Shaping an antibody against a UPF0033 domain

The starting design is an antibody Fv modelled against a helix and neighbouring loops of a UPF0033 domain-containing protein from unclassified Desulfobacteraceae. All structures and binding effects here are computed, not measured.

Target: MKRLEDAEKKSDRVLDLRGWSCPWCILKAKSLLLRMSKGQILEVLSTDPEAQINFPLILKKSKDRVIKVEQHKEYFHLFLLRG

Starting design, numbered sequentially along each chain: VH: EVQLVQSGAEVKKPGASVKVSCKASGYTFTLYAIYWVRQAPGQGLEWIGEINARRGSTNFNEKFKSRATLTVDTSTSTAYLELSSLRSEDTAVYYCARPGIHYYWGQGTLVTVSS VL: DIQMTQSPSSLSASVGDRVTITCKASQNIIDNLAWFQQKPGKAPKGLIYSADILESGVPSRFSGSGSGTDFTLTISSLQPEDFATYYCQQYERFPLTFGQGTKVEIK

Co-folded model of the target and the binder:
């Protein structure tokens, strides 16, 4: 299989929040989401296990939402859709 | 109403330790980090470090890392800063704060270090 | 460490004046900047986060602007209660750092 077929855009922006506790993760992520266009995806790297709970709760009253979580051994990826 | 209420003023001699408490109320304590800032007389603000209130993990200004200990007690919603090996230049008002889209600050605790 | 440098260190202005305070970061901090107000003998009070977003309850005469390394706090019409020292603070990376402060005195 060629590189072009494997090269899919997974996210439009990446935010590395490893080592950051809430509420810093929320402040940083919301600021970036506000600057992104509808339908764009923000990928967040986190080491705070509670981020999987906190992000859905914080985004609840907006059109933004968590669409995917990828778990790794020491950290995880949250994929946030700009709504 | 969110409140952070700190322990009272302390007078210490060089070489001693001090432990400042910060009791939080009006919000879910474990959802927000507590950070600590000090301000020497007539000087600006200096960030000491922060603690994750749920897990107890910390980030420090390297200047304080060898002498500062941050802890929390989730059963009383209280954060603590302990600073050891005190020097006269540690004389300052020490603040706790809860960062967020609205910042809340404790009233400050004056620690005076004098021989 | 990211150094934050404020200008001016102090200023005097009259009620009704437009006041501008600048804050420069030694490295790119994107928009991860907060502004605080501190009155004598009091704890700091948050004004602005993310460079340009006012905290709830902050008067609309306060505004923030900038991104990258150069940031500005503006008071569009200075009021007597705005006598205070103002600090910027970056939260792009640890350790978190403050500017040295700008003292605003009312004539």
């Amino acid at each position: 299989m060629k590189r072009l077929e494997d090269a899919e855009k997974k996210s439009d922006r990446v935010l590395d929040l490893r080592g950051w506790s809430c509420p810093w993760c929320i402040l940083k992520a919301k600021s970036l989401l506000l600057r992104m266009s509808k339908g764009q995806i923000l990928e967040v790297l986190s080491t705070d296990p509670e981020a999987q709970i906190n992000f859905p709760l914080i985004l609840k009253k907006s059109k933004d939402r968590v669409i995917k979580v990828e778990q790794h051994k020491e950290y995880f990826h949250l994929f946030l859709l700009r709504g | 109403e969110v409140q952070l209420v700190q322990s009272g003023a302390e007078v210490k001699k060089p070489g001693a330790s001090v432990k400042v408490s910060c009791k939080a109320s009006g919000y879910t304590f474990t959802l927000y980090a507590i950070y600590w800032v000090r301000q020497a007389p007539g000087q600006g603000l200096e960030w000491i470090g922060e603690i994750n209130a749920r897990r107890g993990s910390t980030n420090f200004n390297e200047k304080f890392k060898s002498r500062a200990t941050l802890t929390v007690d989730t059963s009383t919603s209280t954060a603590y800063l302990e600073l050891s090996s005190l020097r006269s230049e540690d004389t300052a008002v020490y603040y706790c704060a809860r960062p967020g889209i609205h910042y809340y600050w404790g009233q400050g605790t004056l620690v005076t270090v004098s021989s | 460490d990211i150094q934050m440098t404020q200008s001016p260190s102090s200023l005097s202005a009259s009620v009704g004046d437009r006041v501008t305070i600048t804050c420069k970061a030694s490295q790119n901090i994107i928009d991860n900047l907060a502004w605080f107000q501190q009155k004598p003998g009091k704890a700091p009070k948050g004004l602005i986060y993310s460079a340009d977003i006012l905290e709830s309850g902050v008067p609309s005469r306060f505004s923030g602007s900038g991104s990258g390394t150069d940031f500005t706090l503006t008071i569009s019409s200075l009021q007597p209660e705005d006598f205070a020292t103002y600090y910027c603070q970056q939260y792009e990376r640890f350790p978190l750092t403050f500017g040295q402060g700008t003292k605003v005195e009312i004539k």

Both chains surround target Trp24: heavy-chain Tyr35, Pro99 and Tyr103 and light-chain Tyr91 and Leu96 pack against it, while heavy-chain Glu50 hydrogen-bonds to it. On one flank, heavy-chain Arg54 forms a salt bridge with target Glu50. On the other, light-chain Asp31 and Glu92 pair with target Arg35 and Lys28, respectively.

Trial 1. True or false: heavy-chain Y32H/E50T/G100I binds less tightly than the starting design.

Prediction: True. No reliable pose emerges. Heavy-chain Tyr32 rests on target Pro23, and Gly100 only grazes Pro23 and Leu27. Threonine may be too short to keep heavy-chain Glu50's bond to target Trp24, but the three effects cannot be separated.

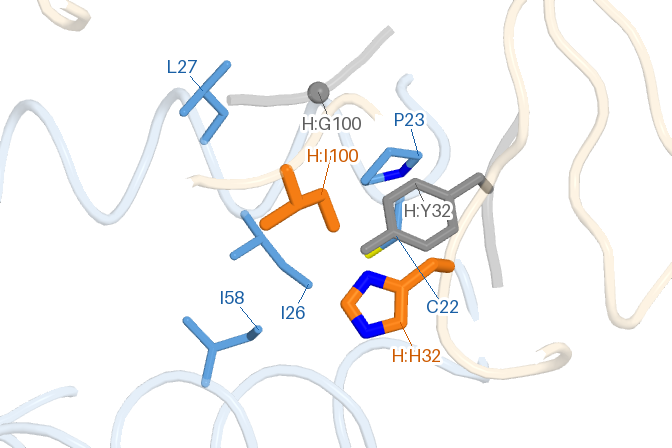
Heavy-chain G100I and Y32H near target Pro23 and Leu27, with old side chains gray, new ones orange and target residues blue. The close-ups each come from a single predicted structure, whose polar contacts are dashed; only those that persist from model to model count as bonds in the text.

Trial 2. Tighter or looser binding after heavy-chain R55E/N59L with light-chain S50R?

Prediction: Looser, with no dependable pose. Heavy-chain Arg55 packs on target Pro49, while the other two original residues make only glancing contact. Charge repulsion is plausible: the new glutamate could face target Asp48 and Glu50, and the new arginine target Arg35.

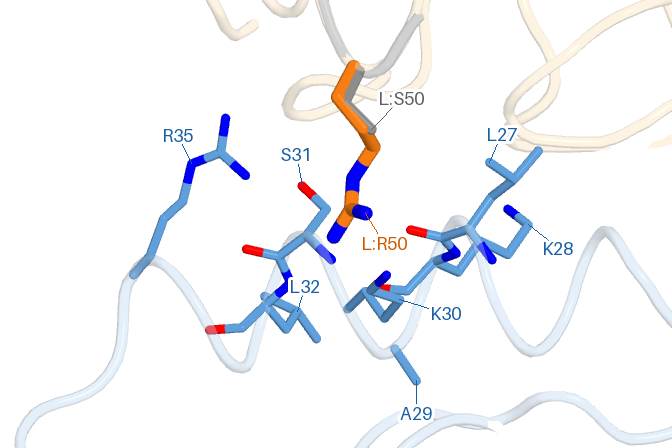
Light-chain S50R, overlaid on the earlier pose, near target Ser31 and Arg35.

Trial 3. Does heavy-chain P99D leave affinity intact?

Prediction: No, affinity drops, and the placement becomes uncertain. Proline lies against target Pro23 and Trp24. Aspartate puts a charge against those rings and frees the loop's backbone, either of which could be costly.

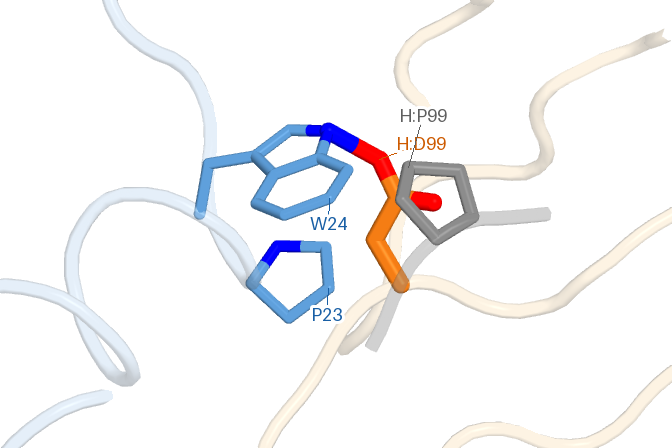
Heavy-chain P99D beside target Pro23 and Trp24.

Trial 4. True or false: heavy-chain R54Y with light-chain Y49W/L96I weakens binding.

Prediction: True, and no clear pose remains. Tyrosine cannot reproduce arginine's salt bridge to target Glu50. The light-chain replacements also reshape side chains that pack on target Leu27 (position 49) and Trp20 and Trp24 (position 96), so the cause stays open.

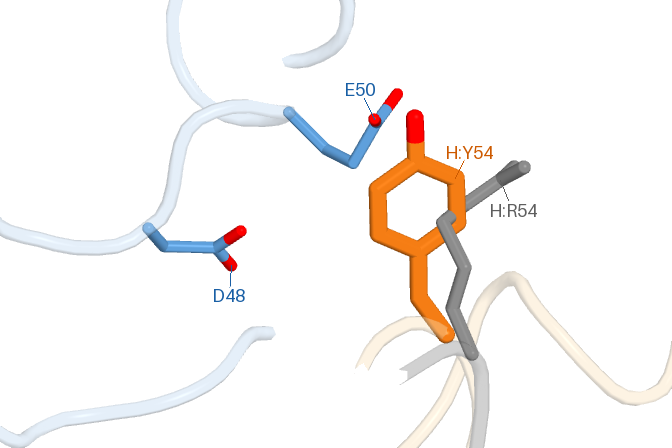
Heavy-chain R54Y, overlaid on the earlier pose, near target Asp48 and Glu50.

Trial 5. Tighter or looser after heavy-chain G100L alone?

Prediction: Looser, without a trustworthy pose. Glycine's scant contact with target Pro23 and Leu27 might suggest a gap to fill. Yet both leucine here and isoleucine in trial 1 appear in losing variants, so space may be short, or the loop may need glycine's flexibility.

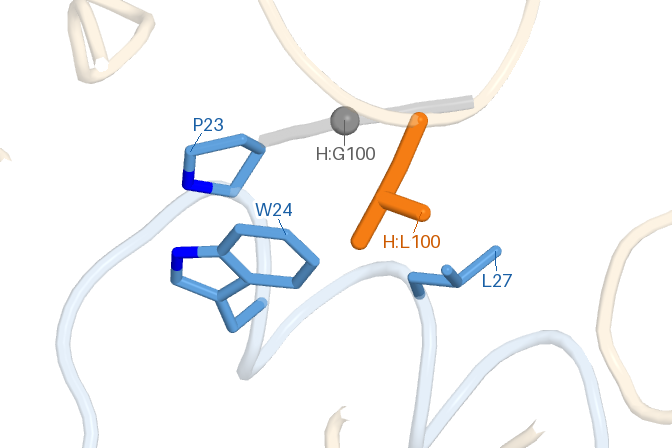
Heavy-chain G100L near target Pro23, Trp24 and Leu27.

Trial 6. Does affinity survive light-chain F94S?

Prediction: No, it falls, and the pose is unresolved. Phenylalanine packs against target Trp20, and a small polar serine probably cannot replace that broad aromatic surface.

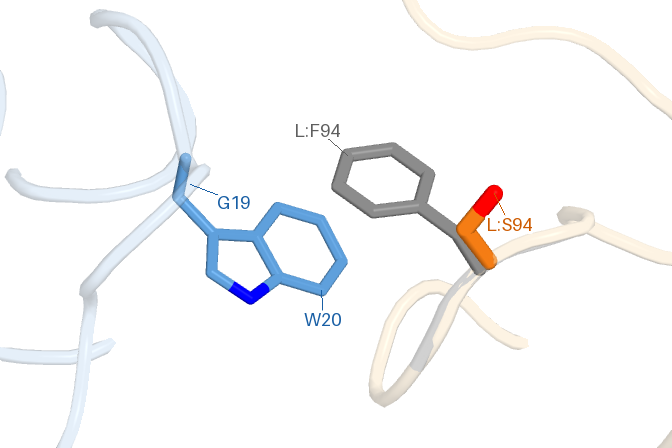
Light-chain F94S, overlaid on the earlier pose, beside target Gly19 and Trp20.

Trial 7. True or false: heavy-chain Y32I/N52Q with light-chain N32Y binds less tightly than the starting design, still the best so far.

Prediction: False; it binds far more tightly and becomes the best design so far. Heavy-chain Ile32 keeps the contact with target Pro23. Gln52, longer than asparagine, trades a hydrogen bond to target Ser21 for packing there and a bond to Asp48. Light-chain Tyr32 packs on target Lys28, which asparagine hardly reached, and heavy-chain Leu31 now meets target Glu50 and Ile53. Together these gains apparently outweigh losing light-chain Glu92's salt bridge and Leu96's contact with target Trp20.

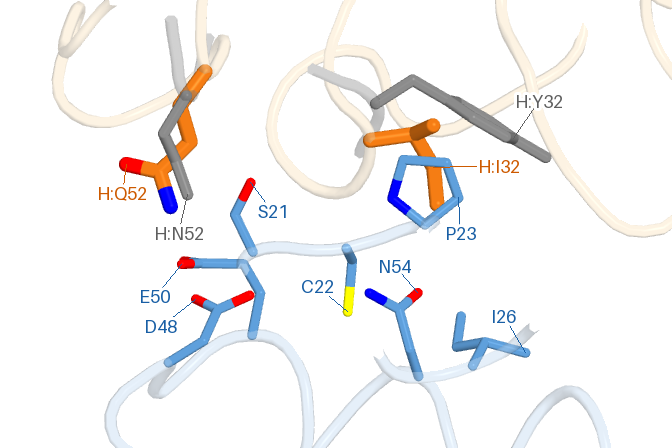
Heavy-chain Y32I and N52Q near target Ser21, Pro23 and Asp48.

Trial 8. Tighter or looser after heavy-chain Y35H/E50D with light-chain S50A?

Prediction: Looser. Heavy-chain His35 packs on and hydrogen-bonds to target Trp24, but the shortened Asp50 loses its own bond there. Light-chain position 50 exchanges packing on target Ser31 for a backbone bond to Arg35, while light-chain Asp31 loses its bond to Ser31. The new bonds seem not to repay the old.

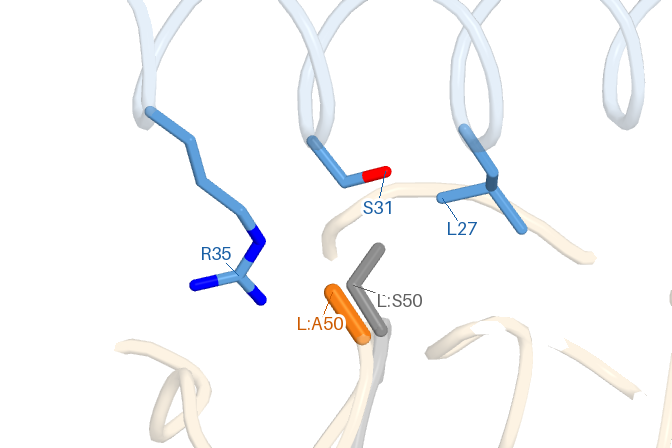
Light-chain S50A near target Leu27, Ser31 and Arg35.

Trial 9. Does heavy-chain Y35R with light-chain D31G/E92R preserve affinity?

Prediction: No, it drops sharply, leaving no credible pose. Glycine removes the carboxylate that binds target Ser31 and Arg35. One arginine brings positive charge toward target Lys28, and the other replaces a ring resting on Trp24. Any of these could contribute.

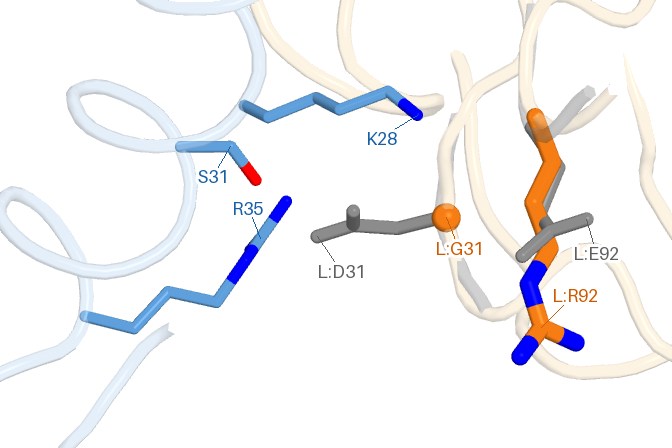
Light-chain E92R and D31G, overlaid on the earlier pose, near target Lys28, Ser31 and Arg35.

Trial 10. True or false: heavy-chain L31F with light-chain Y49H/Y91W binds less tightly than the best design so far.

Prediction: True, by a wide margin, and the pose is uncertain. Heavy-chain Leu31 fits against target Glu50 and Ile53, light-chain Tyr49 against Leu27, and Tyr91 against Trp24, Leu27 and Lys28. The larger rings at 31 and 91 may crowd these sites, though neither is tested alone.

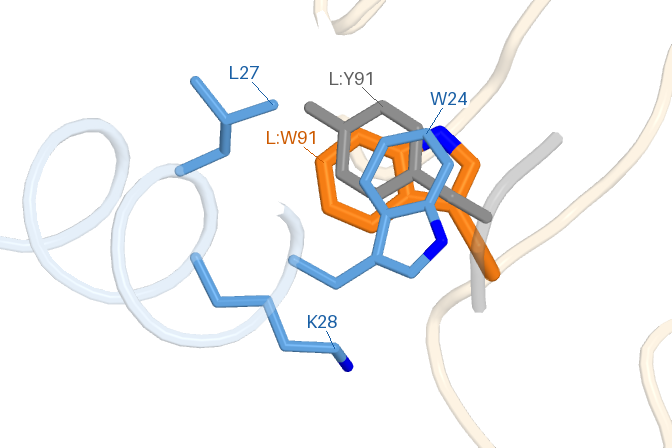
Light-chain Y91W beside target Trp24, Leu27 and Lys28.

Trial 11. Tighter or looser after heavy-chain Q52H with light-chain Y32Q/Y91N?

Prediction: Much looser. Heavy-chain His52 packs on target Glu50, abandoning Ser21 and Asp48. Light-chain Gln32 still touches target Lys28; Asn91 keeps its backbone bond there and its Trp24 contact, but no longer packs on Leu27 or Lys28. Light-chain Glu92 swaps its backbone bond to Lys28 for a salt bridge, apparently too little to offset the losses.

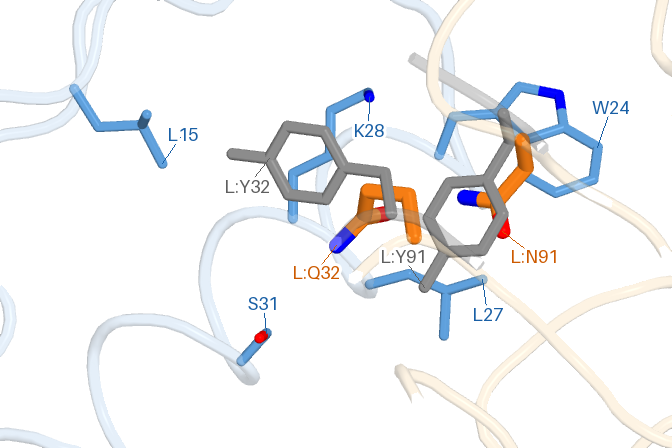
Light-chain Y91N and Y32Q near target Trp24, Leu27 and Lys28.

Trial 12. Does heavy-chain I101M with light-chain Y49H/F94Y leave affinity intact?

Prediction: Affinity actually increases, making this the best design so far. Light-chain His49 and Tyr94 retain their predecessors' packing on target Leu27 and Trp20, respectively. Heavy-chain Met101 keeps target Leu27 but loses isoleucine's contacts with Lys30 and Ile58, so the contacts do not explain the gain. Y49H, also present in trial 10, is evidently tolerable in this company.

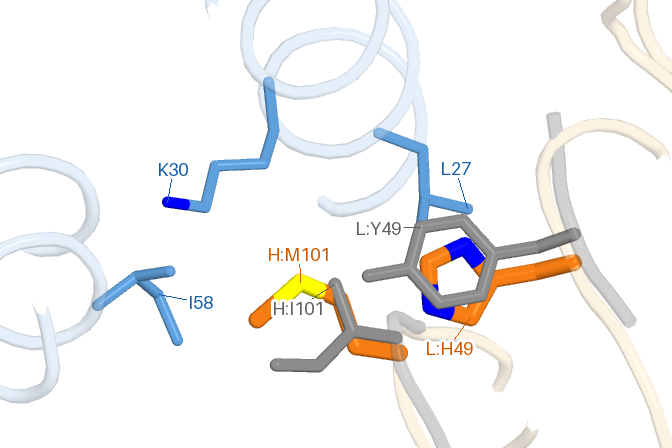
Heavy-chain I101M and light-chain Y49H near target Leu27, Lys30 and Ile58.

Trial 13. True or false: heavy-chain I32V with light-chain Y32E/S50T loosens binding.

Prediction: True. Heavy-chain Val32 still touches target Pro23, light-chain Thr50 gains packing on target Ser31, and Glu32 adds a salt bridge to target Lys28. However, light-chain Tyr91 stops packing on that lysine. Aromatic cover for its hydrocarbon stem may matter more than pairing its charge.

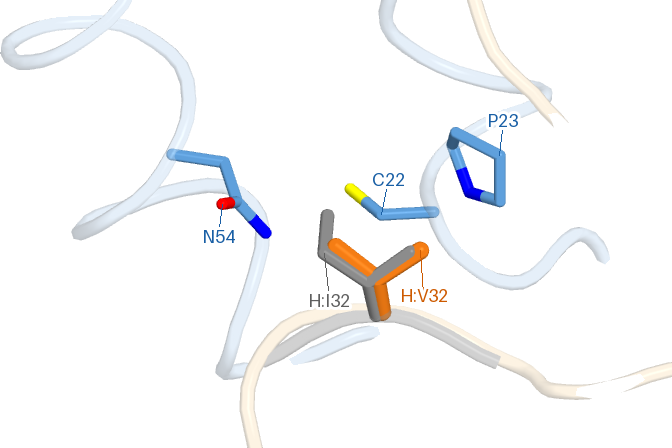
Heavy-chain I32V near target Cys22, Pro23 and Asn54.

Trial 14. Tighter or looser after heavy-chain A33V?

Prediction: Tighter, and valine joins the best design so far. The backbone-to-backbone hydrogen bond with target Cys22 persists. Heavy-chain Ile32 now packs on Cys22 too, and Arg55 gains a hydrogen bond to target Ser21 and a salt bridge to Asp48. The branched side chain seems to act indirectly, settling the nearby loops against the target.

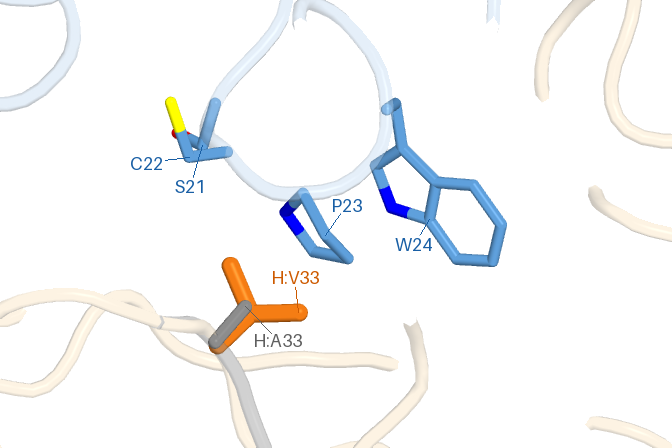
Heavy-chain A33V near target Ser21, Cys22, Pro23 and Trp24.

Trial 15. Does light-chain Y32P keep affinity as it is?

Prediction: No, affinity falls steeply. Tyrosine lies along target Lys28, whereas proline scarcely reaches it and may also distort the loop. This single replacement supports the value of the ring, which is also removed in trials 11 and 13.

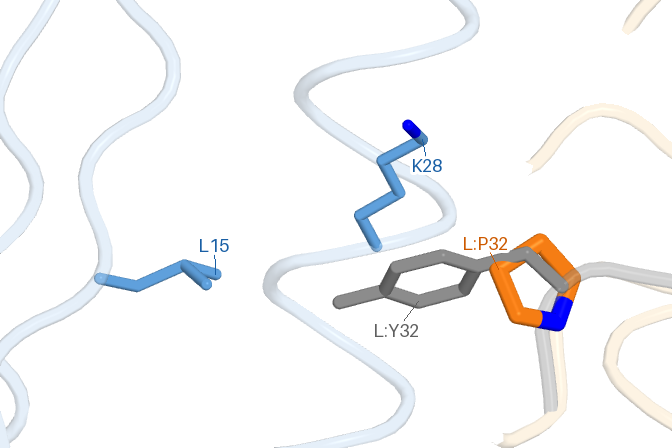
Light-chain Y32P near target Leu15 and Lys28.

Trial 16. True or false: light-chain D52Q/Q89A/Y91K binds less tightly than the best design so far.

Prediction: True, far less tightly, with no convincing pose. Light-chain Asp52 only brushes target Arg35, as Gln89 does Trp24. Position 91 is the likelier culprit, since lysine removes a well-packed ring and places positive charge near target Lys28.

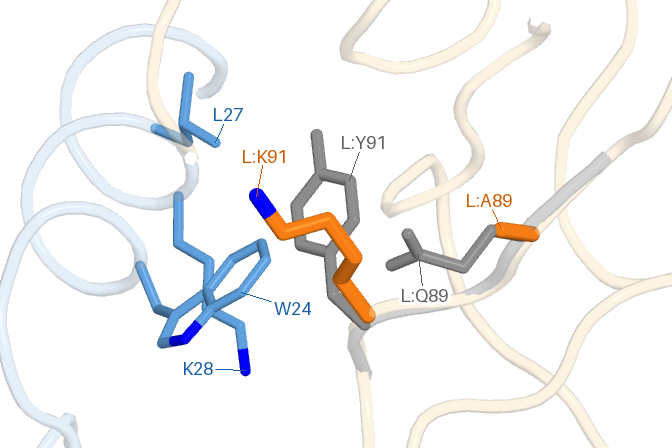
Light-chain Y91K and Q89A, overlaid on the earlier pose, near target Trp24, Leu27 and Lys28.

Trial 17. Tighter or looser after heavy-chain I32Y/V33A with light-chain R93S?

Prediction: Much looser. With the starting residues restored, heavy-chain position 32 keeps target Pro23 but loses Cys22, and position 33 loses its backbone bond. Leu31 lets go of target Glu50, Ile53 and Asn54, suggesting that the loop shifts. Light-chain position 93 stays marginal to target Trp20. New contacts from heavy-chain Met101 to target Lys30 and light-chain Ser50 to target Arg35 do not compensate.

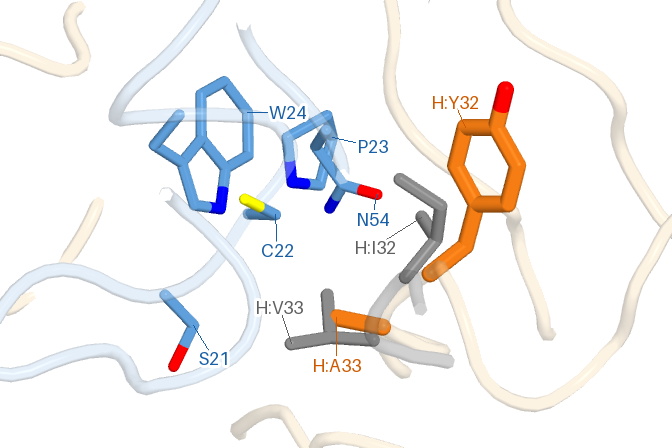
Heavy-chain I32Y and V33A near target Cys22, Pro23 and Asn54.

The best design overall comes from trial 14 and carries heavy-chain Y32I/A33V/N52Q/I101M with light-chain N32Y/Y49H/F94Y. It has a confidently modelled interface and is predicted to bind far more tightly than the start.

Final design: VH: EVQLVQSGAEVKKPGASVKVSCKASGYTFTLIVIYWVRQAPGQGLEWIGEIQARRGSTNFNEKFKSRATLTVDTSTSTAYLELSSLRSEDTAVYYCARPGMHYYWGQGTLVTVSS VL: DIQMTQSPSSLSASVGDRVTITCKASQNIIDYLAWFQQKPGKAPKGLIHSADILESGVPSRFSGSGSGTDFTLTISSLQPEDFATYYCQQYERYPLTFGQGTKVEIK

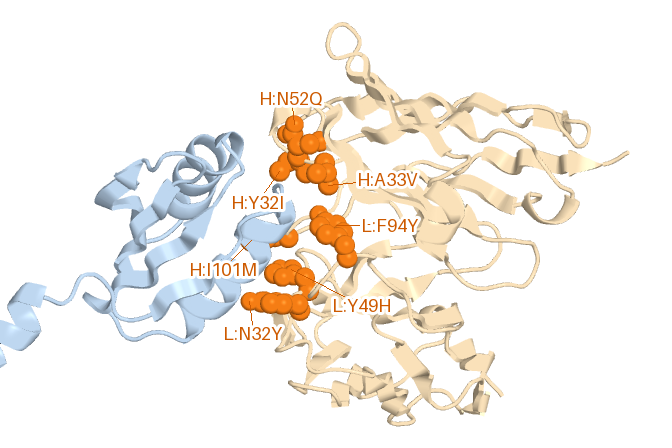
The final complex, with the target pale blue, the binder pale orange and side chains that differ from the start as orange spheres.

What does this target want? The predictions favor enclosing target Trp24 with heavy-chain Tyr35, Pro99 and hydrogen-bonding Glu50, plus light-chain Tyr91 and Leu96. They favor an aromatic at light-chain 94 for target Trp20, and tyrosines at light-chain 32 and 91 along target Lys28. Heavy-chain Met101 and light-chain His49 cover target Leu27.

At heavy-chain 31 to 33, they favor the branched hydrophobic run Leu, Ile, Val, which meets target Cys22, Pro23 and Ile53, with Gln52 nearby against target Ser21. Charges fare best when complementary: heavy-chain Arg54 and Arg55 toward target Asp48 and Glu50, and light-chain Asp31 toward target Arg35.

The computed results argue against bulk at heavy-chain 100, aspartate at heavy-chain 99 and losing the rings at light-chain 32 or 94. Less certainly, since these changes come only in combinations, they discourage replacing light-chain Tyr91, shortening heavy-chain Glu50 or adding positive charge near target Lys28 and Arg35.